# Side-chain swaps in a minibinder against a peptidase A2 domain protein

The target was a peptidase A2 domain-containing protein from the Patescibacteria group.

Target sequence: MIKHRFKYQKYGQFYRPVIPVTLRNGSKVFRYLALIDSGADQNIFHSNLTEILKLDITKLKPYSFTGIKRESSSKGYLGIVELGIGNEFFDAPVIFSDDISDNGYGIVGQFGFFSHFKVKIDYQGKDIELKSFK

Starting binder sequence: DLSKYPEPSVFDSYEDGKGARITMTIYVSKEKEGLIVVETENGDEDHKKIAAKILKFAIAILKANLQ

A model of the two together, with the target as the first chain:
Amino acid sequence: MIKHRFKYQKYGQFYRPVIPVTLRNGSKVFRYLALIDSGADQNIFHSNLTEILKLDITKLKPYSFTGIKRESSSKGYLGIVELGIGNEFFDAPVIFSDDISDNGYGIVGQFGFFSHFKVKIDYQGKDIELKSFK
Amino acid sequence: DLSKYPEPSVFDSYEDGKGARITMTIYVSKEKEGLIVVETENGDEDHKKIAAKILKFAIAILKANLQ
């Protein structure tokens, strides 16, 4: 059992559960941020990360998903990357998309994050705890 | 001198596993002044393009912290 603890981060006048995450593709490592979103089906990061991590997008699967934009489906590319929290790394499915806002963090969702961690959110204390049973 | 920025954070970093590294540190003063310091090691022209992409993310975070 591995435990990780984080605090909510302030973005403007709101506190958000944005945590440090690491993405790896072999020896290429990018230390980044992600919003914990239990309402998201998938992990989603901006497609600029495929160039940063040198992922060959022609080897990723085209993928359509529904997000905040309800008028139409969003498009992206689905791949498997190593996702890291602290020193714990695991393979996770990730959608890379131009249709997500590039506001400095991605989204971690149900498949590949909540399926790996028990997530405890305490908004009053602004505390986040993640537990895994690798 | 960075003494007026007492609480810096390392926000984004990139390593290629062959010695190239890009690190971006975001500084926000109590007076809401912001600074991004970019450090690169052993980079080439391709790494400059990567740094530009990472810088966009760092700027977005800085803007959110200045509001």

Every structure and binding outcome here came from computation rather than experiment.

## 1. S13->E

Predicted affinity diminished with S13->E relative to the template, meaning the best design so far, here the starting binder. S13, on the binder's first strand, had made a backbone-to-backbone hydrogen bond with target R31. Glutamate might have seemed a natural partner for that arginine, but the mutant could not be placed reliably, so there was no evidence of a salt bridge.

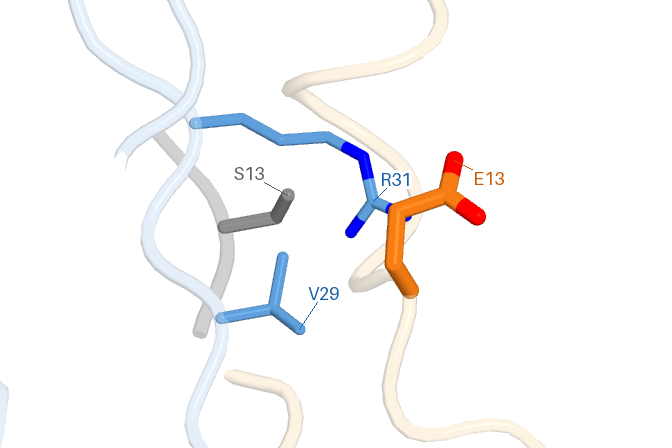
S13->E laid onto the template's pose, with the old side chain gray, the new one orange and target V29 and R31 blue. In every panel, a dashed line is a polar contact in that particular model; a bond that most other predictions lack is treated as absent in the text.

## 2. F11->W

F11->W appeared to have no real effect on predicted binding, and the template stood. F11, also on the binder's first strand, had only grazed target R31. The larger tryptophan ring brought no evident benefit, and its contacts remained uncertain.

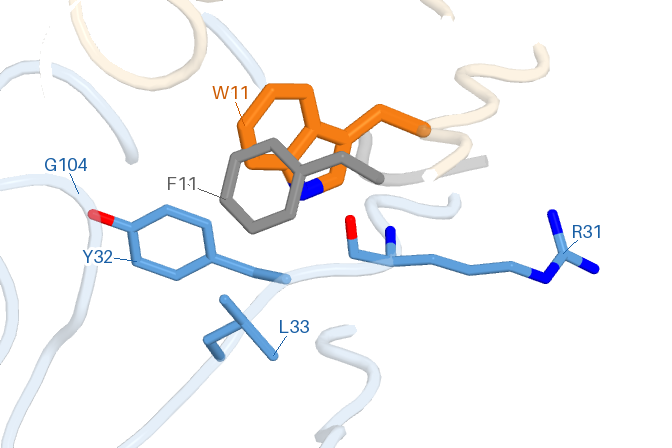
F11->W overlaid on the template's pose, near target R31, Y32, L33 and G104.

## 3. G17->Y

Per the model, binding moved downward after G17->Y. Binder G17 sat in the loop after the first strand, its backbone hydrogen-bonded to that of target S27. A bulky ring may have been hard to accommodate there, although the mutant gave no dependable pose to confirm it.

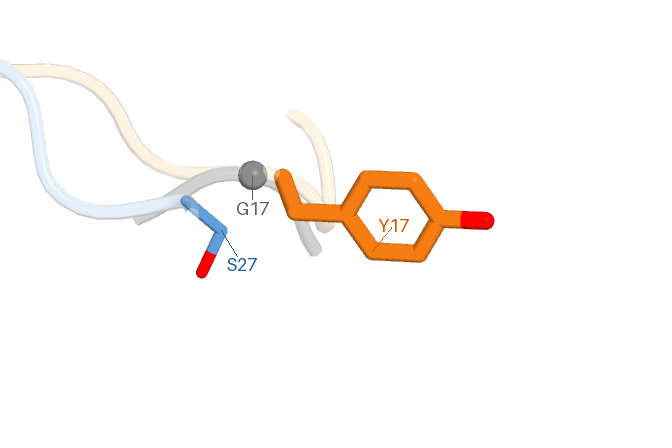
G17->Y beside target S27.

## 4. I54->Y + F57->L

I54->Y + F57->L was unfavorable for predicted binding. On the binder's helix, I54 had rested against target F30, while F57 had lain among target F30, Y32, N48, L49, I52, D102 and G104. Leucine may have underfilled that largely hydrophobic site, or tyrosine may have crowded its edge. The mutant's placement was unclear, and neither swap was tried alone.

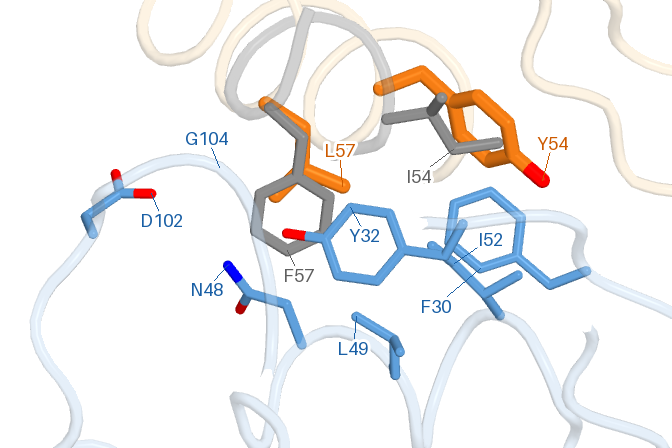
I54->Y + F57->L among target F30, Y32, N48, L49, I52, D102 and G104.

## 5. E15->A + I54->M

Computed affinity was retained with E15->A + I54->M, and the template stayed. On the binder's strand, alanine kept the backbone hydrogen bond to target V29 but gave up the salt bridge to target R31. On the helix, methionine lay against target F30 as isoleucine had.

Binder F11 and D16 also settled against target R31 and K28, respectively, and a backbone hydrogen bond to target S27 passed from binder D16 to G17. Either the salt bridge mattered little here or the other changes offset its loss.

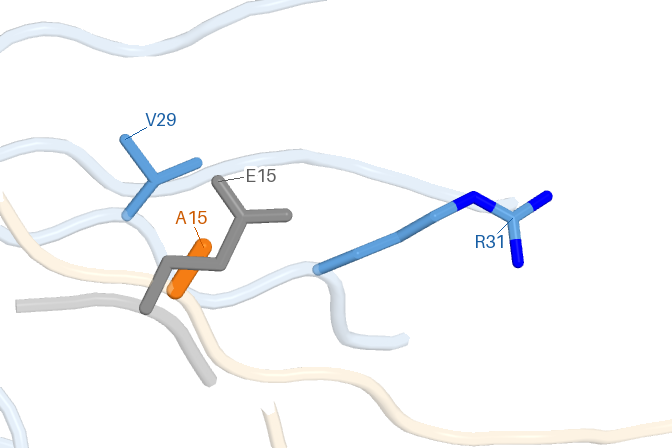
E15->A with target V29 and R31.

## 6. E15->Q

E15->Q appeared to leave modelled binding unchanged and was not kept. Glutamine preserved the approximate shape of binder E15 while removing the charge that had paired with target R31. That suggested the charge was dispensable in this template, though the mutant's own contacts could not be assigned.

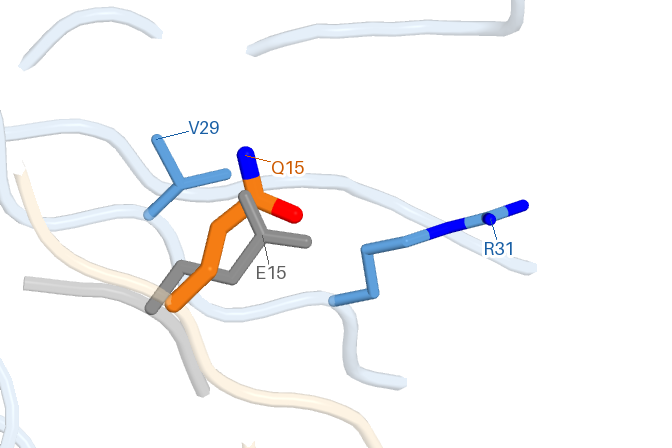
E15->Q beside target V29 and R31.

## 7. A60->L + I61->S

After A60->L + I61->S, predicted binding fell below the template's. In the binder's helix, A60 had touched target N103, and I61 had nestled against target Y11, L33 and G104. Serine could have sacrificed that nonpolar packing, or leucine could have been too large for alanine's place. No reliable complex emerged, and the two effects could not be separated.

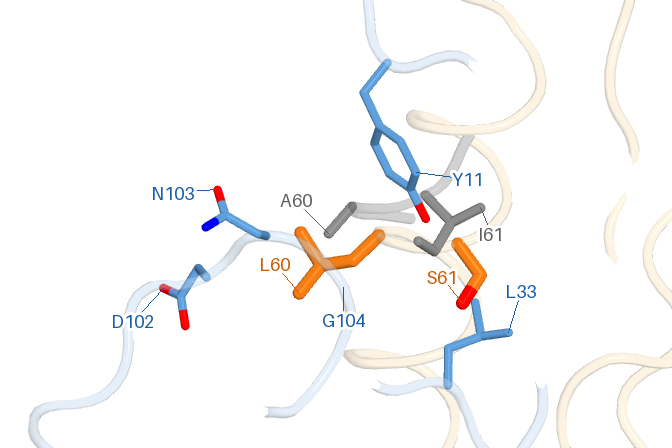
A60->L + I61->S with target Y11, L33, D102, N103 and G104.

## 8. Y14->F

Y14->F was computed to be unfavorable for binding. Y14 had reached from the binder's strand to target I52, a contact phenylalanine should also have been able to make. The result hinted at a role for the hydroxyl, but neither the old contacts nor the mutant's uncertain pose explained it.

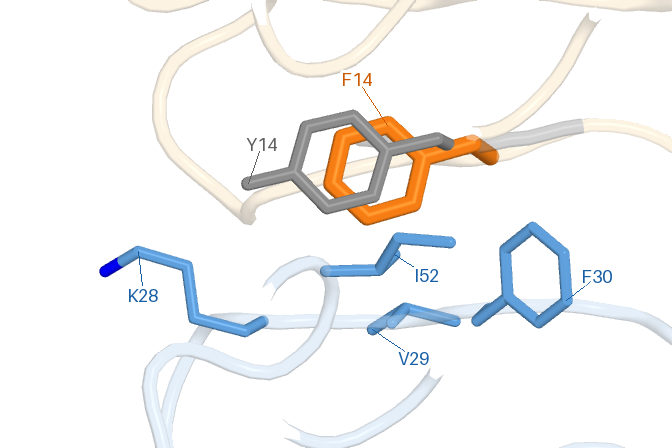
Y14->F near target K28, V29, F30 and I52.

## 9. D16->E

Expected affinity diminished with D16->E. D16, at the end of the binder's first strand, had engaged target S27 through a backbone hydrogen bond. Since glutamate kept the charge, its extra length may have been the problem, but the mutant's geometry was too doubtful to tell.

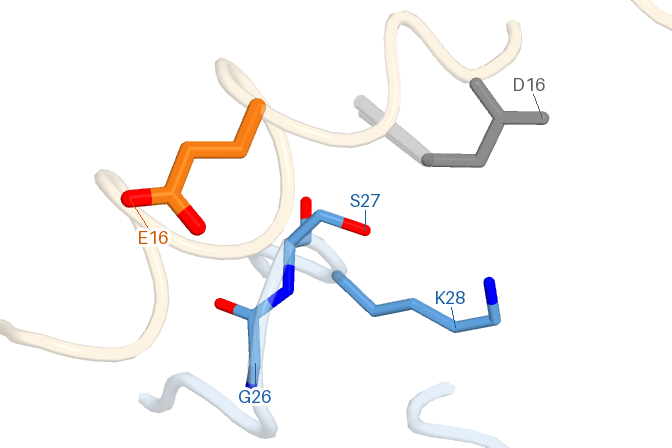
D16->E superimposed on the template's pose, beside target G26, S27 and K28.

## 10. G17->T

G17->T appeared to make no difference to computed binding, so glycine stayed. Threonine leaned against target S27 in place of glycine's backbone hydrogen bond. Binder Y14 and D16 both gained packing with target K28, while D16 lost its bond to target S27. The loop thus tolerated a small side chain, perhaps by trading hydrogen bonds for packing.

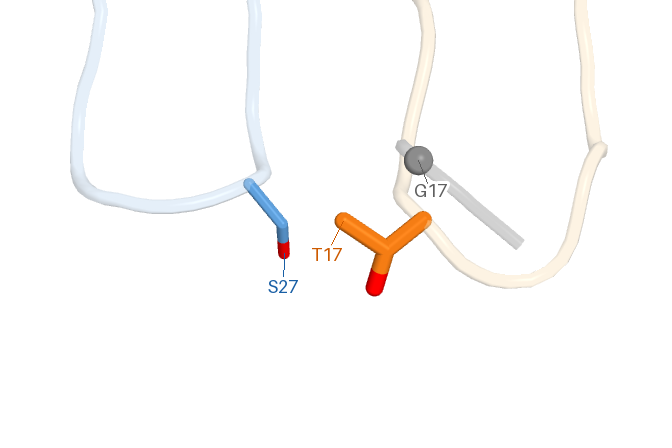
G17->T next to target S27.

## 11. D16->Q

Per the model, D16->Q moved binding downward. No trustworthy pose showed whether the backbone hydrogen bond to target S27 survived. With both glutamate and neutral glutamine faring worse, the shorter reach of binder D16 looked more relevant than charge alone.

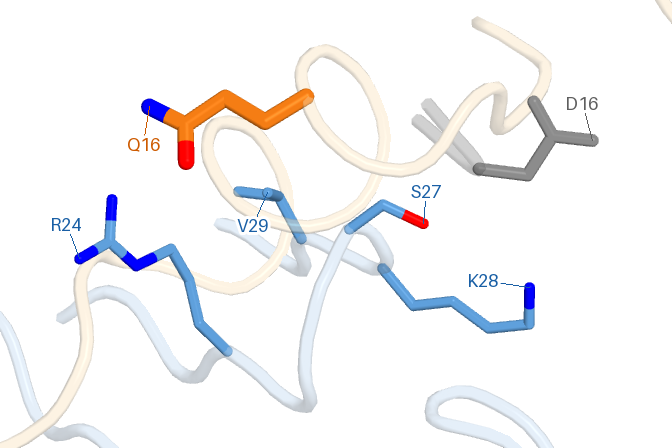
D16->Q laid onto the template's pose, with target R24, S27, K28 and V29.

## 12. Y14->D

Y14->D was unfavorable for modelled binding. It replaced the binder ring that had met target I52 with a short carboxylate, a poor companion for a hydrophobic side chain. Lost packing was a plausible cause, though the mutant's position was unresolved and phenylalanine had shown that a ring alone was insufficient.

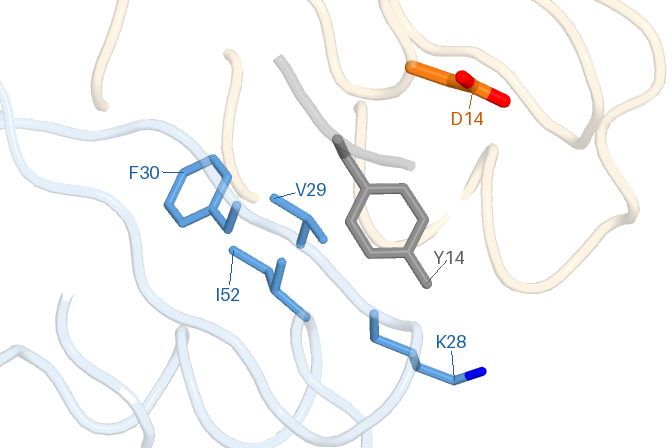
Y14->D overlaid on the template's pose, near target K28, V29, F30 and I52.

## 13. S13->Q

Predicted affinity dropped with S13->Q. Binder S13 had held target R31 through the backbone, which glutamine could in principle also do, yet the mutant found no convincing placement. Because glutamine is neutral, charge alone seemed unlikely to explain the earlier glutamate result.

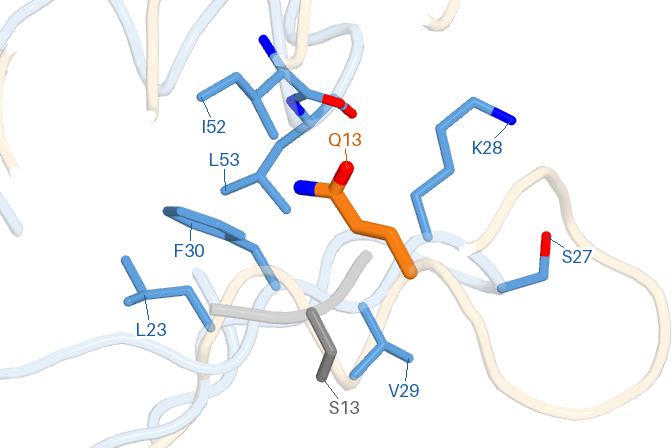
S13->Q superimposed on the template's pose, with target residues including S27, K28, V29, F30 and I52.

## 14. S13->K

S13->K appeared to impair predicted binding. Again the fate of the backbone bond to target R31 could not be read. Acidic, neutral and basic replacements had now all fallen short, and all were longer than serine, suggesting that this binder position preferred a small side chain.

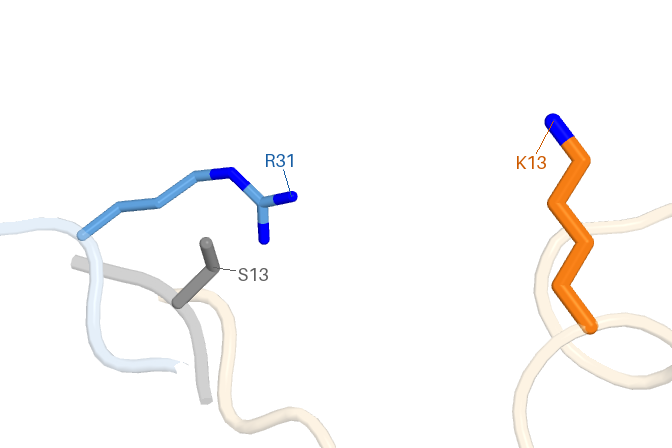
S13->K laid onto the template's pose, beside target R31.

## 15. F11->I

Modelled binding moved sharply upward after F11->I, and this mutant became the template. Where binder F11 had grazed target R31, isoleucine brushed target R31, Y32 and L33. Such light contacts did not account for so large a gain. Beta-branched residues favor extended backbones, so isoleucine may have steadied the pairing strand in a way that phenylalanine and tryptophan did not.

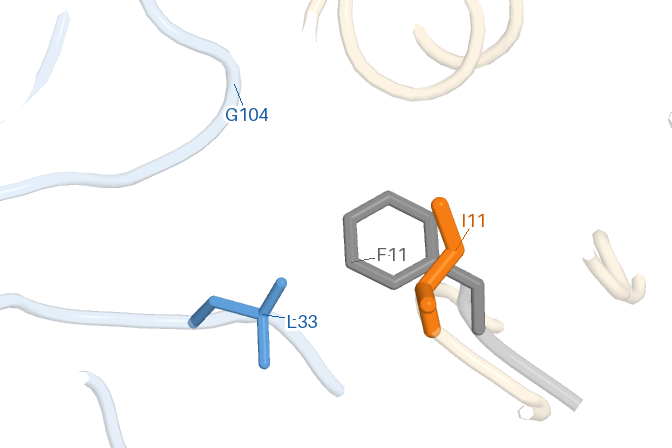
F11->I with target L33 and G104.

## 16. E15->S

E15->S was strongly unfavorable for predicted binding. Binder E15 had supplied a backbone bond to target V29 and a salt bridge to target R31, and the mutant had no well-defined pose. Losing the charge was an incomplete explanation, since glutamine, and alanine in a double swap, had been tolerated. Those were compared with a weaker template, however, which may have had less to lose.

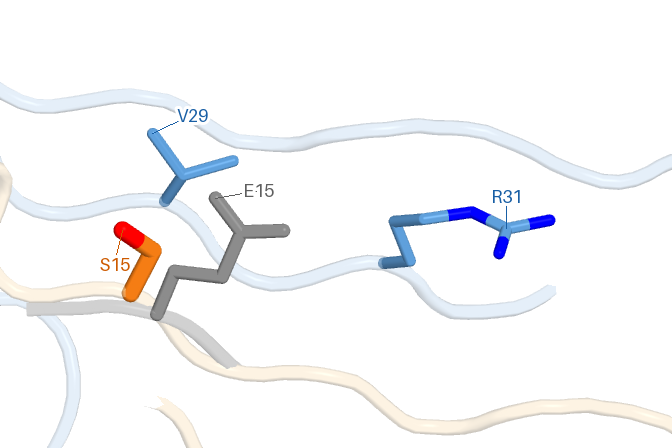
E15->S near target V29 and R31.

## 17. G17->D + N65->K

Computed affinity improved with G17->D + N65->K, and both swaps entered the template. In the binder's loop, aspartate packed against target S27 and hydrogen-bonded to it, replacing glycine's backbone-to-backbone bond. Near the binder's C terminus, N65 had only skimmed target K10, Y11 and G12. The longer lysine hydrogen-bonded to target Q9 and the backbone of K10, lay against target Y11, and paired its backbone with target G12.

Binder V10, E15 and D16 gained packing with target L33, V29 and K28, respectively. Binder D12 lost its packing with target F30, as did binder F57 with target D102, and binder D16 lost its bond to target S27. Both new side chains found suitable polar partners, so neither could take sole credit.

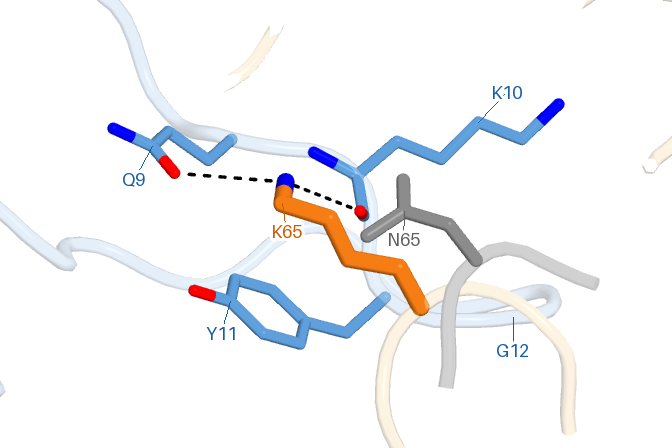
N65->K with target Q9, K10, Y11 and G12.

## 18. Y14->G

Y14->G appeared to weaken modelled binding and was dropped. The tyrosine's packing against target I52 disappeared, leaving glycine in faint contact with target V29. Binder S13 and E15 lost their backbone bonds to target R31 and V29, and binder V10 came off target L33.

Instead, binder D12 packed and paired its backbone with target R31, and binder I11 met target Y32. This rearrangement suggested that the tyrosine had helped hold the strand in register.

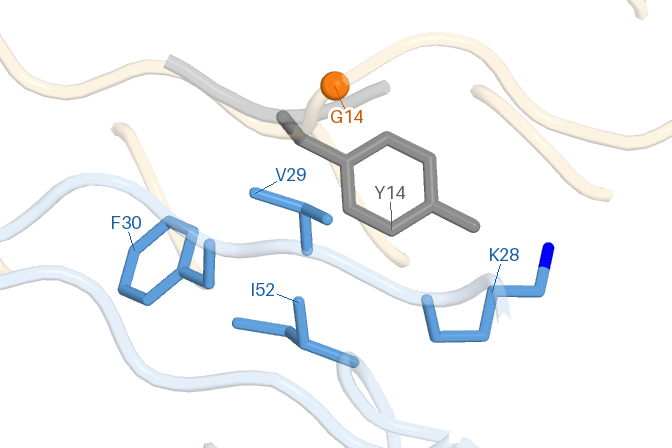
Y14->G beside target K28, V29, F30 and I52.

## 19. D12->L

Per the model, binding moved upward after D12->L, and the swap was kept. D12, on the binder's first strand, had made only glancing contact with target R31, Y32 and L33, whereas leucine packed against target Y32. Binder F57 gained contact with target G104, and binder I61 lost contact with target Y105. A nonpolar side chain probably suited this aromatic surface better than a carboxylate, which is costly to shield from water.

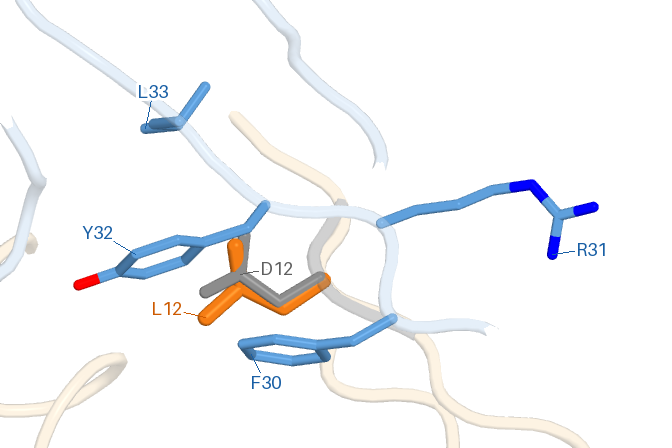
D12->L among target F30, R31, Y32 and L33.

## The final design and what the target favored

The best design of the series carried F11->I + D12->L + G17->D + N65->K. It was predicted to bind far better than the start, and its interface was modelled with confidence.

Final binder sequence: DLSKYPEPSVILSYEDDKGARITMTIYVSKEKEGLIVVETENGDEDHKKIAAKILKFAIAILKAKLQ

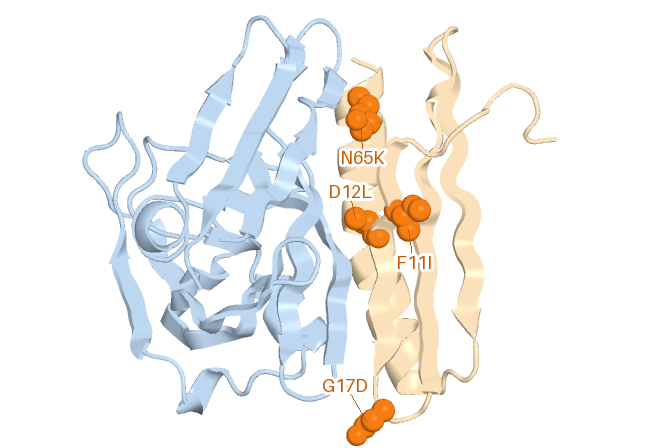
The whole final complex, with the target pale blue, the binder pale orange and the side chains that differ from the start as orange spheres.

The predictions favored a binder strand paired through the backbones of S13 and E15 with target R31 and V29. Along that strand they preferred isoleucine over an aromatic residue at 11, nonpolar leucine at 12 against target Y32, small serine at 13, tyrosine at 14 against target I52, and short aspartate at 16. Binder E15 also kept its salt bridge to target R31.

The helix supplied a hydrophobic face, with binder F57 among target F30, Y32, L49 and I52, flanked by binder I50, I54 and I61. Binder D46 and K53 formed salt bridges with target K54 and E51, though neither was varied. At the edges, the predictions favored the combination of binder D17, bonded to target S27, and binder K65, lying along target Q9 to G12.

On the binder, the predictions argued against long side chains at 13 or 16, any tested replacement of Y14, serine at 15 and a bulky ring at 17. They also disfavored shrinking F57 or I61, although each was tested only alongside another swap.